The surface covered by this antibody Fv on human gamma-aminobutyric acid receptor-associated protein spans helices, strands and connecting loops, and mixes hydrophobic side chains with charged ones.

Target: MKFVYKEEHPFEKRRSEGEKIRKKYPDRVPVIVEKAPKARIGDLDKKKYLVPSDLTVGQFYFLIRKRIHLRAEDALFFFVNNVIPPTSATMGQLYQEHHEEDFFLYIAYSDESVYG

Starting design: VH: EVQLLESGGGLVQPGGSLRLSCAASGFTFSNYVMSWVRQAPGKGLEWVSSITRSGSNTSYADSVKGRFTISRDNSKNTLYLQMNSLRAEDTAVYYCARELYIGDGFGYVLDVWGQGTTVTVSS VL: QAVLTQPASLSASPGASASLTCTLRSGFSVGYYDIYWYQQKPGSPPQYLLRYFSDSDKQQGSGVPSRFSGSKDASANAGILLISGLQSEDEADYYCMIYDIVDLVFGGGTKLTVL

The two are predicted to dock like this:
Amino acid sequence: MKFVYKEEHPFEKRRSEGEKIRKKYPDRVPVIVEKAPKARIGDLDKKKYLVPSDLTVGQFYFLIRKRIHLRAEDALFFFVNNVIPPTSATMGQLYQEHHEEDFFLYIAYSDESVYG
Amino acid sequence: EVQLLESGGGLVQPGGSLRLSCAASGFTFSNYVMSWVRQAPGKGLEWVSSITRSGSNTSYADSVKGRFTISRDNSKNTLYLQMNSLRAEDTAVYYCARELYIGDGFGYVLDVWGQGTTVTVSS
Amino acid sequence: QAVLTQPASLSASPGASASLTCTLRSGFSVGYYDIYWYQQKPGSPPQYLLRYFSDSDKQQGSGVPSRFSGSKDASANAGILLISGLQSEDEADYYCMIYDIVDLVFGGGTKLTVL
Repeated sequence: MKFVYKEEHPFEKRRSEGEKIRKKYPDRVPVIVEKAPKARIGDLDKKKYLVPSDLTVGQFYFLIRKRIHLRAEDALFFFVNNVIPPTSATMGQLYQEHHEEDFFLYIAYSDESVYG
Repeated sequence: EVQLLESGGGLVQPGGSLRLSCAASGFTFSNYVMSWVRQAPGKGLEWVSSITRSGSNTSYADSVKGRFTISRDNSKNTLYLQMNSLRAEDTAVYYCARELYIGDGFGYVLDVWGQGTTVTVSS
Repeated sequence: QAVLTQPASLSASPGASASLTCTLRSGFSVGYYDIYWYQQKPGSPPQYLLRYFSDSDKQQGSGVPSRFSGSKDASANAGILLISGLQSEDEADYYCMIYDIVDLVFGGGTKLTVL
């Protein structure tokens, strides 16, 4: 998956930051959230989020819906490594399984169930 | 009512030690990251130290690293700051503060502060 | 190291507006930071006012009047606290704060006098 955040921030800077956050706050996870490139859905102004590790994916999902002003009938899908994560997982579990070598978890969102 | 109450301040000579306490009430103490912030007489606010919910991880300002130790006892709802090798520049009012996650804003804030306890380091 | 610089003092008349600046050191872009604002009255601890990242990503503290608002001036690399309709009780010290990665960094504070 392709993230604008990685184009704007060099790997060594991202890794240094992510490592410091995880060492100081092991109960928080640093997350990058971006719209999938071709998705027809609202953008987020802020890409970098620091969330409690015990927040569920479902809770994070509803918070993102609210920020992009989705109606209840509007579709929203998260993608982590091209896979839709289960809503019952915690953000900490998702981070442990899918964080990148820069110590960030990357999540794309779309109005479609296929990444694109 | 959510409250934080600091104690243990006083007059101490340079090189001395003090232990500050912060008693928490009105909330589930173990659910919150806690911080110490100090304010020298007539000066601004300076972050001192923070500790995670379980106490497993700590962080310190460079000005106090190696001299101060933050800790907590979740069974007693109490935050501590052990201050060793005190210097004149450590003279300040010391506040404890609670860090709240603002889910709607995806942010963390120091939302509740104690009244502070005064530490004076003087010959 | 991130550093926040605030003017030491500012005066404004009752009913007017005050614009308090919080300038981030060169080499750091204000656009990447949440800017937190605190009010402190004499003899009291600081109180949280608001957080500002962008117009679509901000949060007002509980019970904080809507006449307090945040913004950023990208050309000055600064966060801004705007207080409109100044009242005598707004006379206080105001601090900005950011998280520099994991460290909390406060500005030096601005004493607002309402004349």

Binder residues are marked HC (heavy chain) or LC (light chain), and unmarked residues are the target's. Numbering is sequential along each chain. All structures, and every verdict on whether binding rose, fell or held, were computed rather than measured. Each candidate was made from the best design so far, the incumbent, and compared with it.

The first candidate combined HC N57Y/D104Y with LC F53Y, and predicted affinity increased. HC Asp104 had formed a salt bridge with Lys66 and a backbone hydrogen bond with Arg67. In a shifted pose, HC Tyr104 bonded backbone to backbone with Leu50 and lay against Val51, Pro52 and Leu63, a nonpolar patch suited to a ring. HC Tyr57 exchanged a hydrogen bond to the Lys23 backbone for packing against Lys23 and Lys24, while LC Tyr53 kept the phenylalanine's contact with Lys46. All three mutations were carried forward, their separate contributions unknown.

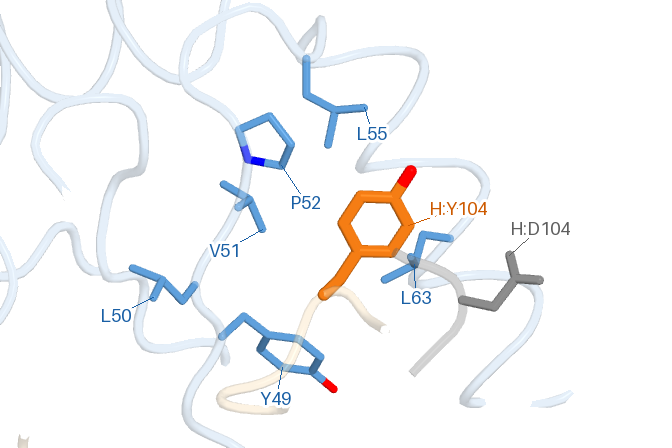
HC D104Y near Leu50, Val51, Pro52 and Leu63, with the old binder overlaid on the new pose, the old side chain gray, the new one orange and target residues blue. These views use one predicted model apiece and draw its polar contacts as dashes; some don't hold up in repeat predictions, and the text doesn't count them.

With HC E99A/Y104W, predicted affinity was far lower. Alanine could not keep the salt bridge to Lys24 or the hydrogen bond to Tyr25 made by HC Glu99, and tryptophan may have been too large for the site of HC Tyr104. The complex could not be modelled reliably, so both explanations were tentative.

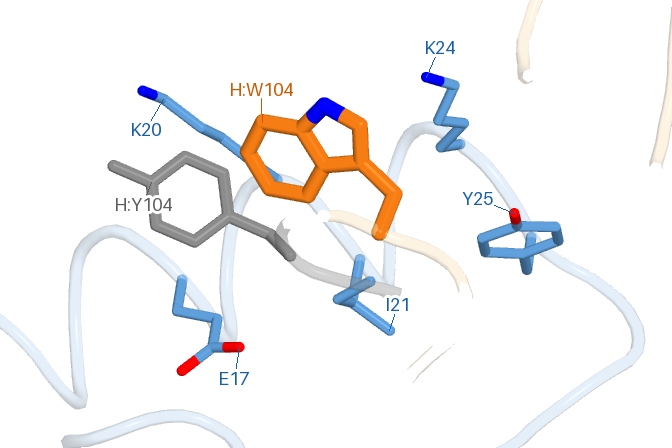
HC Y104W, with the binders overlaid, shown with Glu17, Lys20, Ile21, Lys24 and Tyr25.

HC E99Y alone was expected to give a much weaker binder. No dependable pose emerged, but this single mutation suggested that the glutamate's pairing with Lys24 and Tyr25 mattered, or that a ring could not fit there.

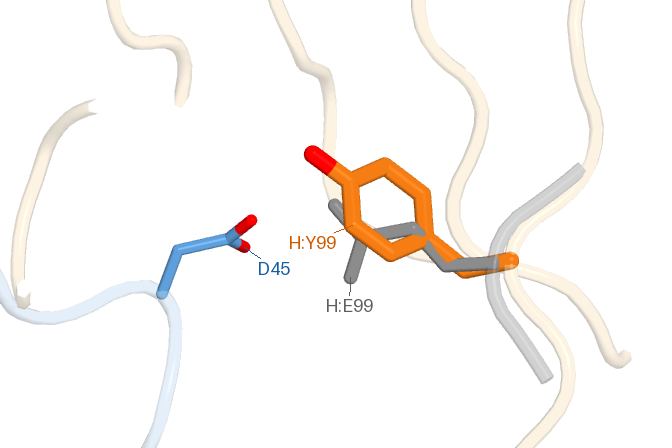
HC E99Y, with the binders overlaid, shown with Asp45.

When HC T52Y/R53N was joined to LC V102Q, predicted affinity decreased sharply. In the incumbent, HC Thr52 rested on Lys24, HC Arg53 paired with Asp27, and LC Val102 fitted against Lys20, Ile21 and Lys24. Added bulk, lost charge or misplaced polarity could each have been responsible, and the new pose was too uncertain to distinguish them.

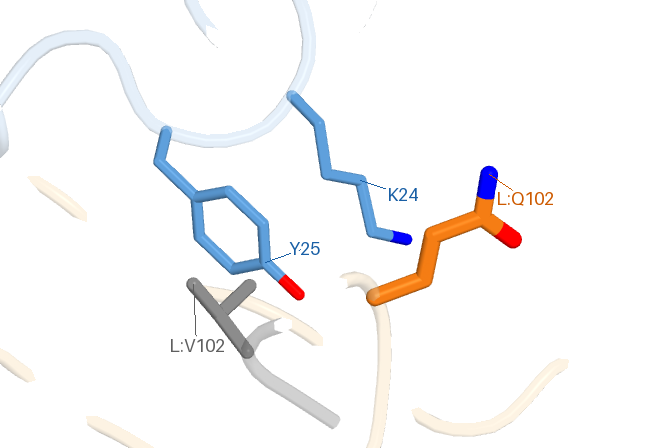
LC V102Q, with the binders overlaid, shown with Lys24 and Tyr25.

The next candidate carried HC Y104G and LC V102I, and the modelled interface deteriorated. LC Ile102 reproduced the valine's contacts. HC Gly104, however, only grazed Tyr49 and Leu63, and both it and HC Tyr101 lost their hydrogen bonds to the Leu50 backbone. Removal of the ring was the likelier cause, although it was not tested alone.

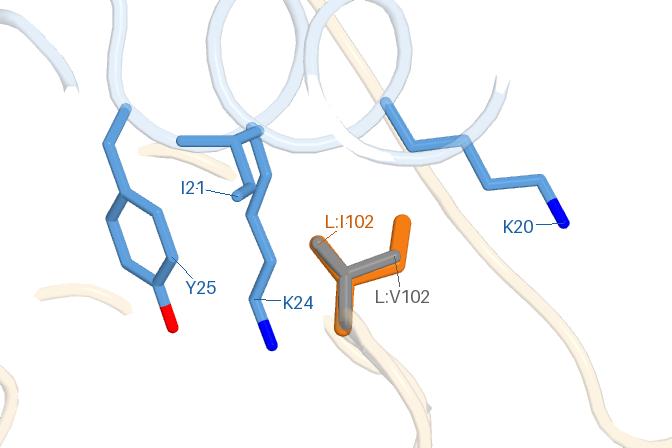
LC V102I beside Lys20, Ile21, Lys24 and Tyr25.

For LC L104E, predicted affinity was lower. Leucine and glutamate alike made only marginal contact with Lys24, so the new charge gained no salt bridge. The contacts did not explain the loss, though an unpaired carboxylate may have been costly to shield from water.

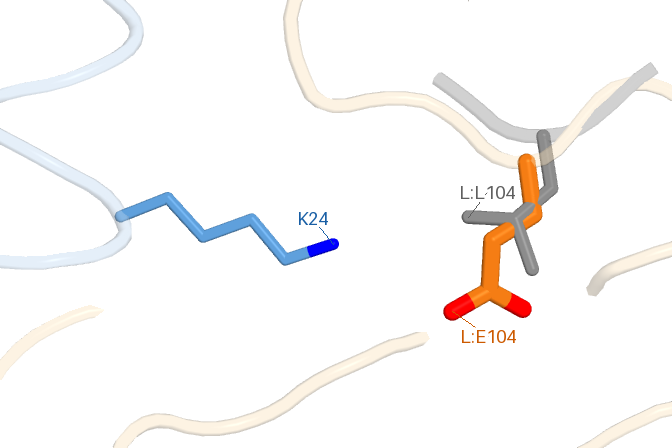
LC L104E shown with Lys24.

LC Y53D was expected to yield a weaker binder. The tyrosine had lain against Lys46, whereas the aspartate formed a salt bridge with it. A lysine offers a long hydrocarbon stem as well as a charge, and covering that stem may have been worth more than an ion pair competing with water.

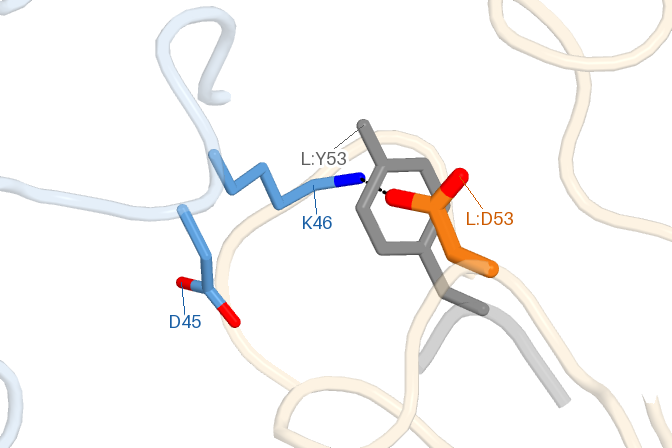
LC Y53D beside Asp45 and Lys46.

Under HC V33Q/Y104I with LC Y53Q, the modelled interface deteriorated. HC Ile104 retained the backbone bond to Leu50 and packed against Tyr49 and Val51, but gave up Pro52 and Leu63. LC Gln53 scarcely reached Lys46. HC Gln33 met Tyr25 as the valine had, yet HC Glu99 lost its bonds to Lys24 and Tyr25. Any of these losses could have contributed.

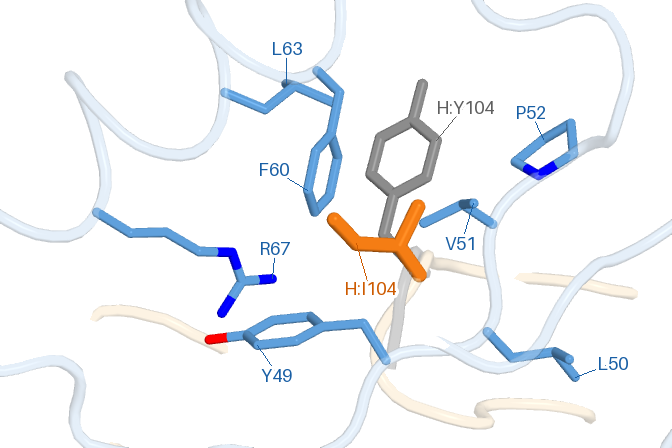
HC Y104I among Tyr49, Leu50, Val51, Pro52 and Leu63.

HC Y108D was paired with LC Y32E, and predicted affinity increased greatly. HC Tyr108 had hydrogen-bonded to Arg28 and touched Tyr25 and Leu50. The aspartate kept the Tyr25 contact and formed a salt bridge with Arg28, while HC Phe106 gained packing against Pro30 and Phe104, perhaps because a smaller neighbour let it settle. LC Glu32, replacing a tyrosine that only brushed Glu8, hydrogen-bonded to His9 despite lying near the like charge of Glu8. Neither mutation could be credited alone, and both entered the incumbent.

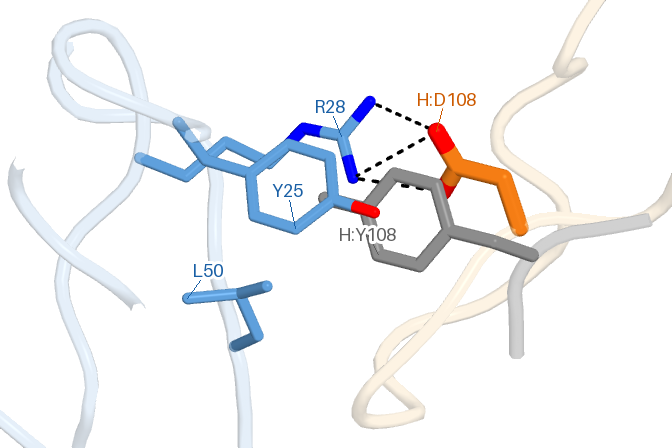
HC Y108D beside Tyr25, Arg28 and Leu50.

The candidate bearing HC R53K and LC Y53E was expected to be a weaker binder. HC Lys53 preserved the salt bridge to Asp27, and LC Glu53 stayed against Lys46 while adding a bridge to Arg67. Elsewhere, hydrogen bonds to Tyr25 and His9 disappeared, as did the contact of HC Phe106 with Phe104. The extra ion pair apparently did not compensate.

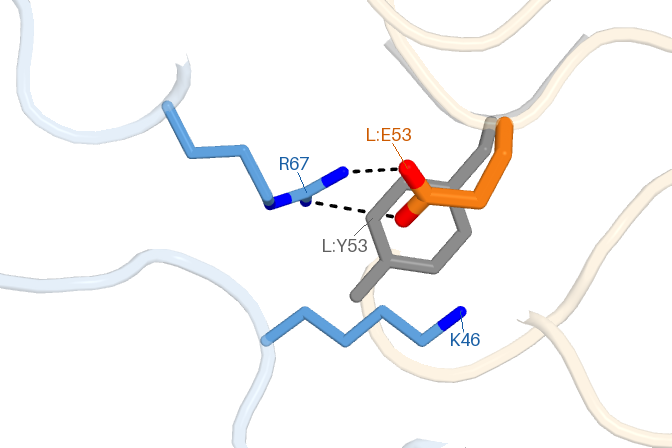
LC Y53E, with the binders overlaid, shown with Lys46 and Arg67.

With HC V33I/T52W and LC V102Q, predicted affinity decreased steeply. All three mutations enlarged compact residues near Lys24, so crowding was plausible, but there was no trustworthy pose to confirm it. Both candidates containing LC Gln102 had now fared badly, though each also carried a large ring at HC position 52.

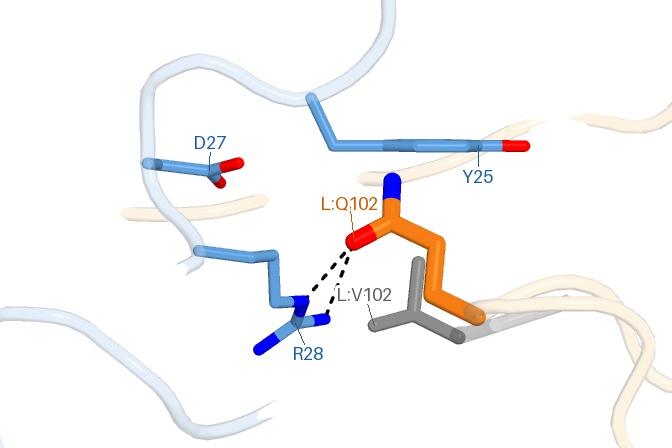
LC V102Q, with the binders overlaid, shown with Tyr25, Asp27 and Arg28.

On introduction of LC Y99D/V102Y, the modelled interface deteriorated severely. LC Tyr99 had hardly engaged Lys24 and Tyr25. The aspartate bonded to both, but HC Glu99 lost those same partners, suggesting that one acid had merely displaced another. LC Tyr102 reached Ser16 and stayed on Lys20, while surrendering the valine's packing against Ile21 and Lys24 and its backbone hydrogen bond to Lys24.

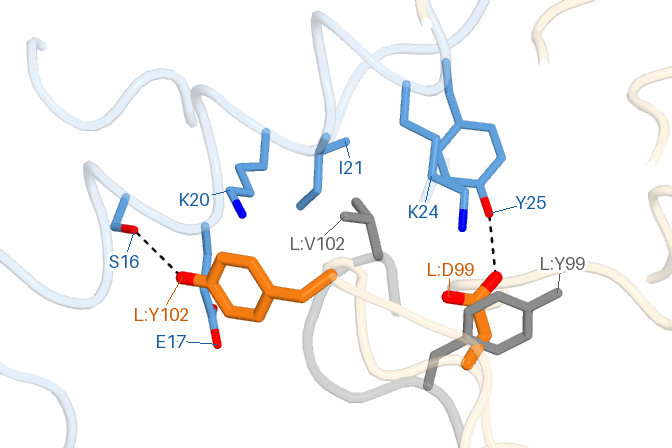
LC Y99D/V102Y near Ser16, Lys20, Ile21, Lys24 and Tyr25.

For HC T52Y alone, predicted affinity was lower. The threonine's contact with Lys24 gave way to packing against Pro26 and Asp27 and a hydrogen bond to Asp27. Farther off, HC Tyr104 traded its backbone bond with Leu50 for one with Lys46, HC Phe106 left Phe104, and LC Glu32 lost its bond to His9. Accommodating the ring seemed to disturb the wider fit.

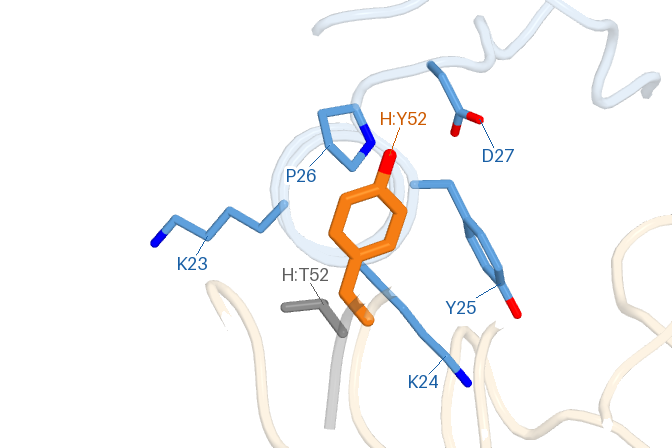
HC T52Y beside Lys24, Pro26 and Asp27.

For HC G105S, predicted affinity was higher. Glycine and serine both merely skirted Lys46 and Leu50, so the contacts offered no explanation. Serine allows fewer backbone conformations and may have steadied the loop between HC Tyr104 and HC Phe106. This candidate became the incumbent.

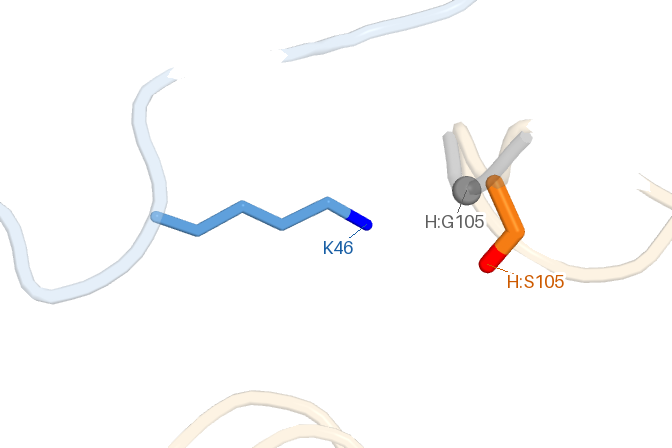
HC G105S shown with Lys46.

HC T52N left predicted affinity essentially unchanged. Asparagine kept the threonine's contact with Lys24 and added a hydrogen bond to the Lys23 backbone, while light-chain contacts were gained and lost. The position appeared to tolerate another modest polar residue, and the incumbent was retained.

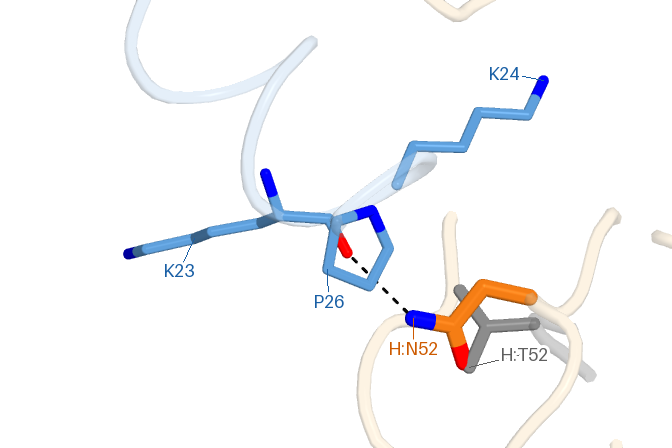
HC T52N beside Lys23, Lys24 and Pro26.

The best design overall carried HC N57Y/D104Y/G105S/Y108D and LC Y32E/F53Y. Its interface was modelled with confidence, and it was expected to be a much stronger binder than the starting design.

Final design: VH: EVQLLESGGGLVQPGGSLRLSCAASGFTFSNYVMSWVRQAPGKGLEWVSSITRSGSYTSYADSVKGRFTISRDNSKNTLYLQMNSLRAEDTAVYYCARELYIGYSFGDVLDVWGQGTTVTVSS VL: QAVLTQPASLSASPGASASLTCTLRSGFSVGEYDIYWYQQKPGSPPQYLLRYYSDSDKQQGSGVPSRFSGSKDASANAGILLISGLQSEDEADYYCMIYDIVDLVFGGGTKLTVL

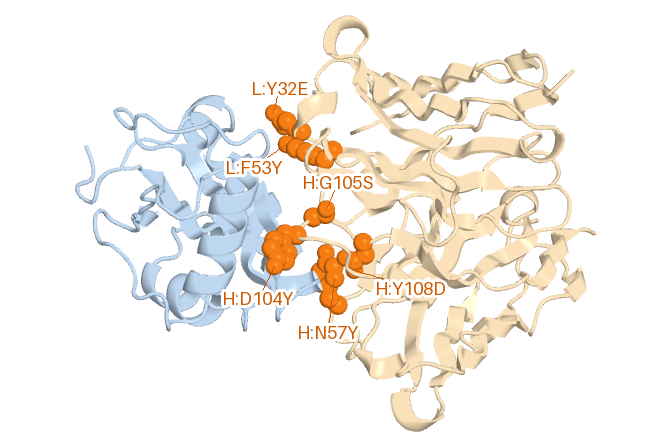
The whole final complex, with the target pale blue, the binder pale orange and side chains that differ from the start as orange spheres.

On this target, the predictions favored aromatic residues in the third heavy-chain binding loop: HC Tyr104 against Val51, Pro52, Leu55 and Leu63, with its backbone bonded to Leu50, and HC Phe106 against Ile21, Pro30, Lys48, Tyr49, Leu50 and Phe104. Serine was preferred to glycine between them. Around this core, the favored design paired HC Glu99 with Lys24, HC Asp108 with Arg28, HC Arg53 with Asp27, LC Asp57 with Lys46 and Arg67, and LC Glu32 with His9. It covered target lysines with HC Tyr57, LC Tyr53 and the compact, nonpolar LC Val102, and kept a small polar residue at HC position 52.

The predictions disfavored large rings at HC position 52, replacement of HC Glu99, and combinations that removed HC Tyr104 or put glutamine or tyrosine at LC position 102. Although the surface is rich in basic residues, candidates with added acids fared worse when the acid lacked a partner, replaced the ring on Lys46 or competed for an already paired lysine.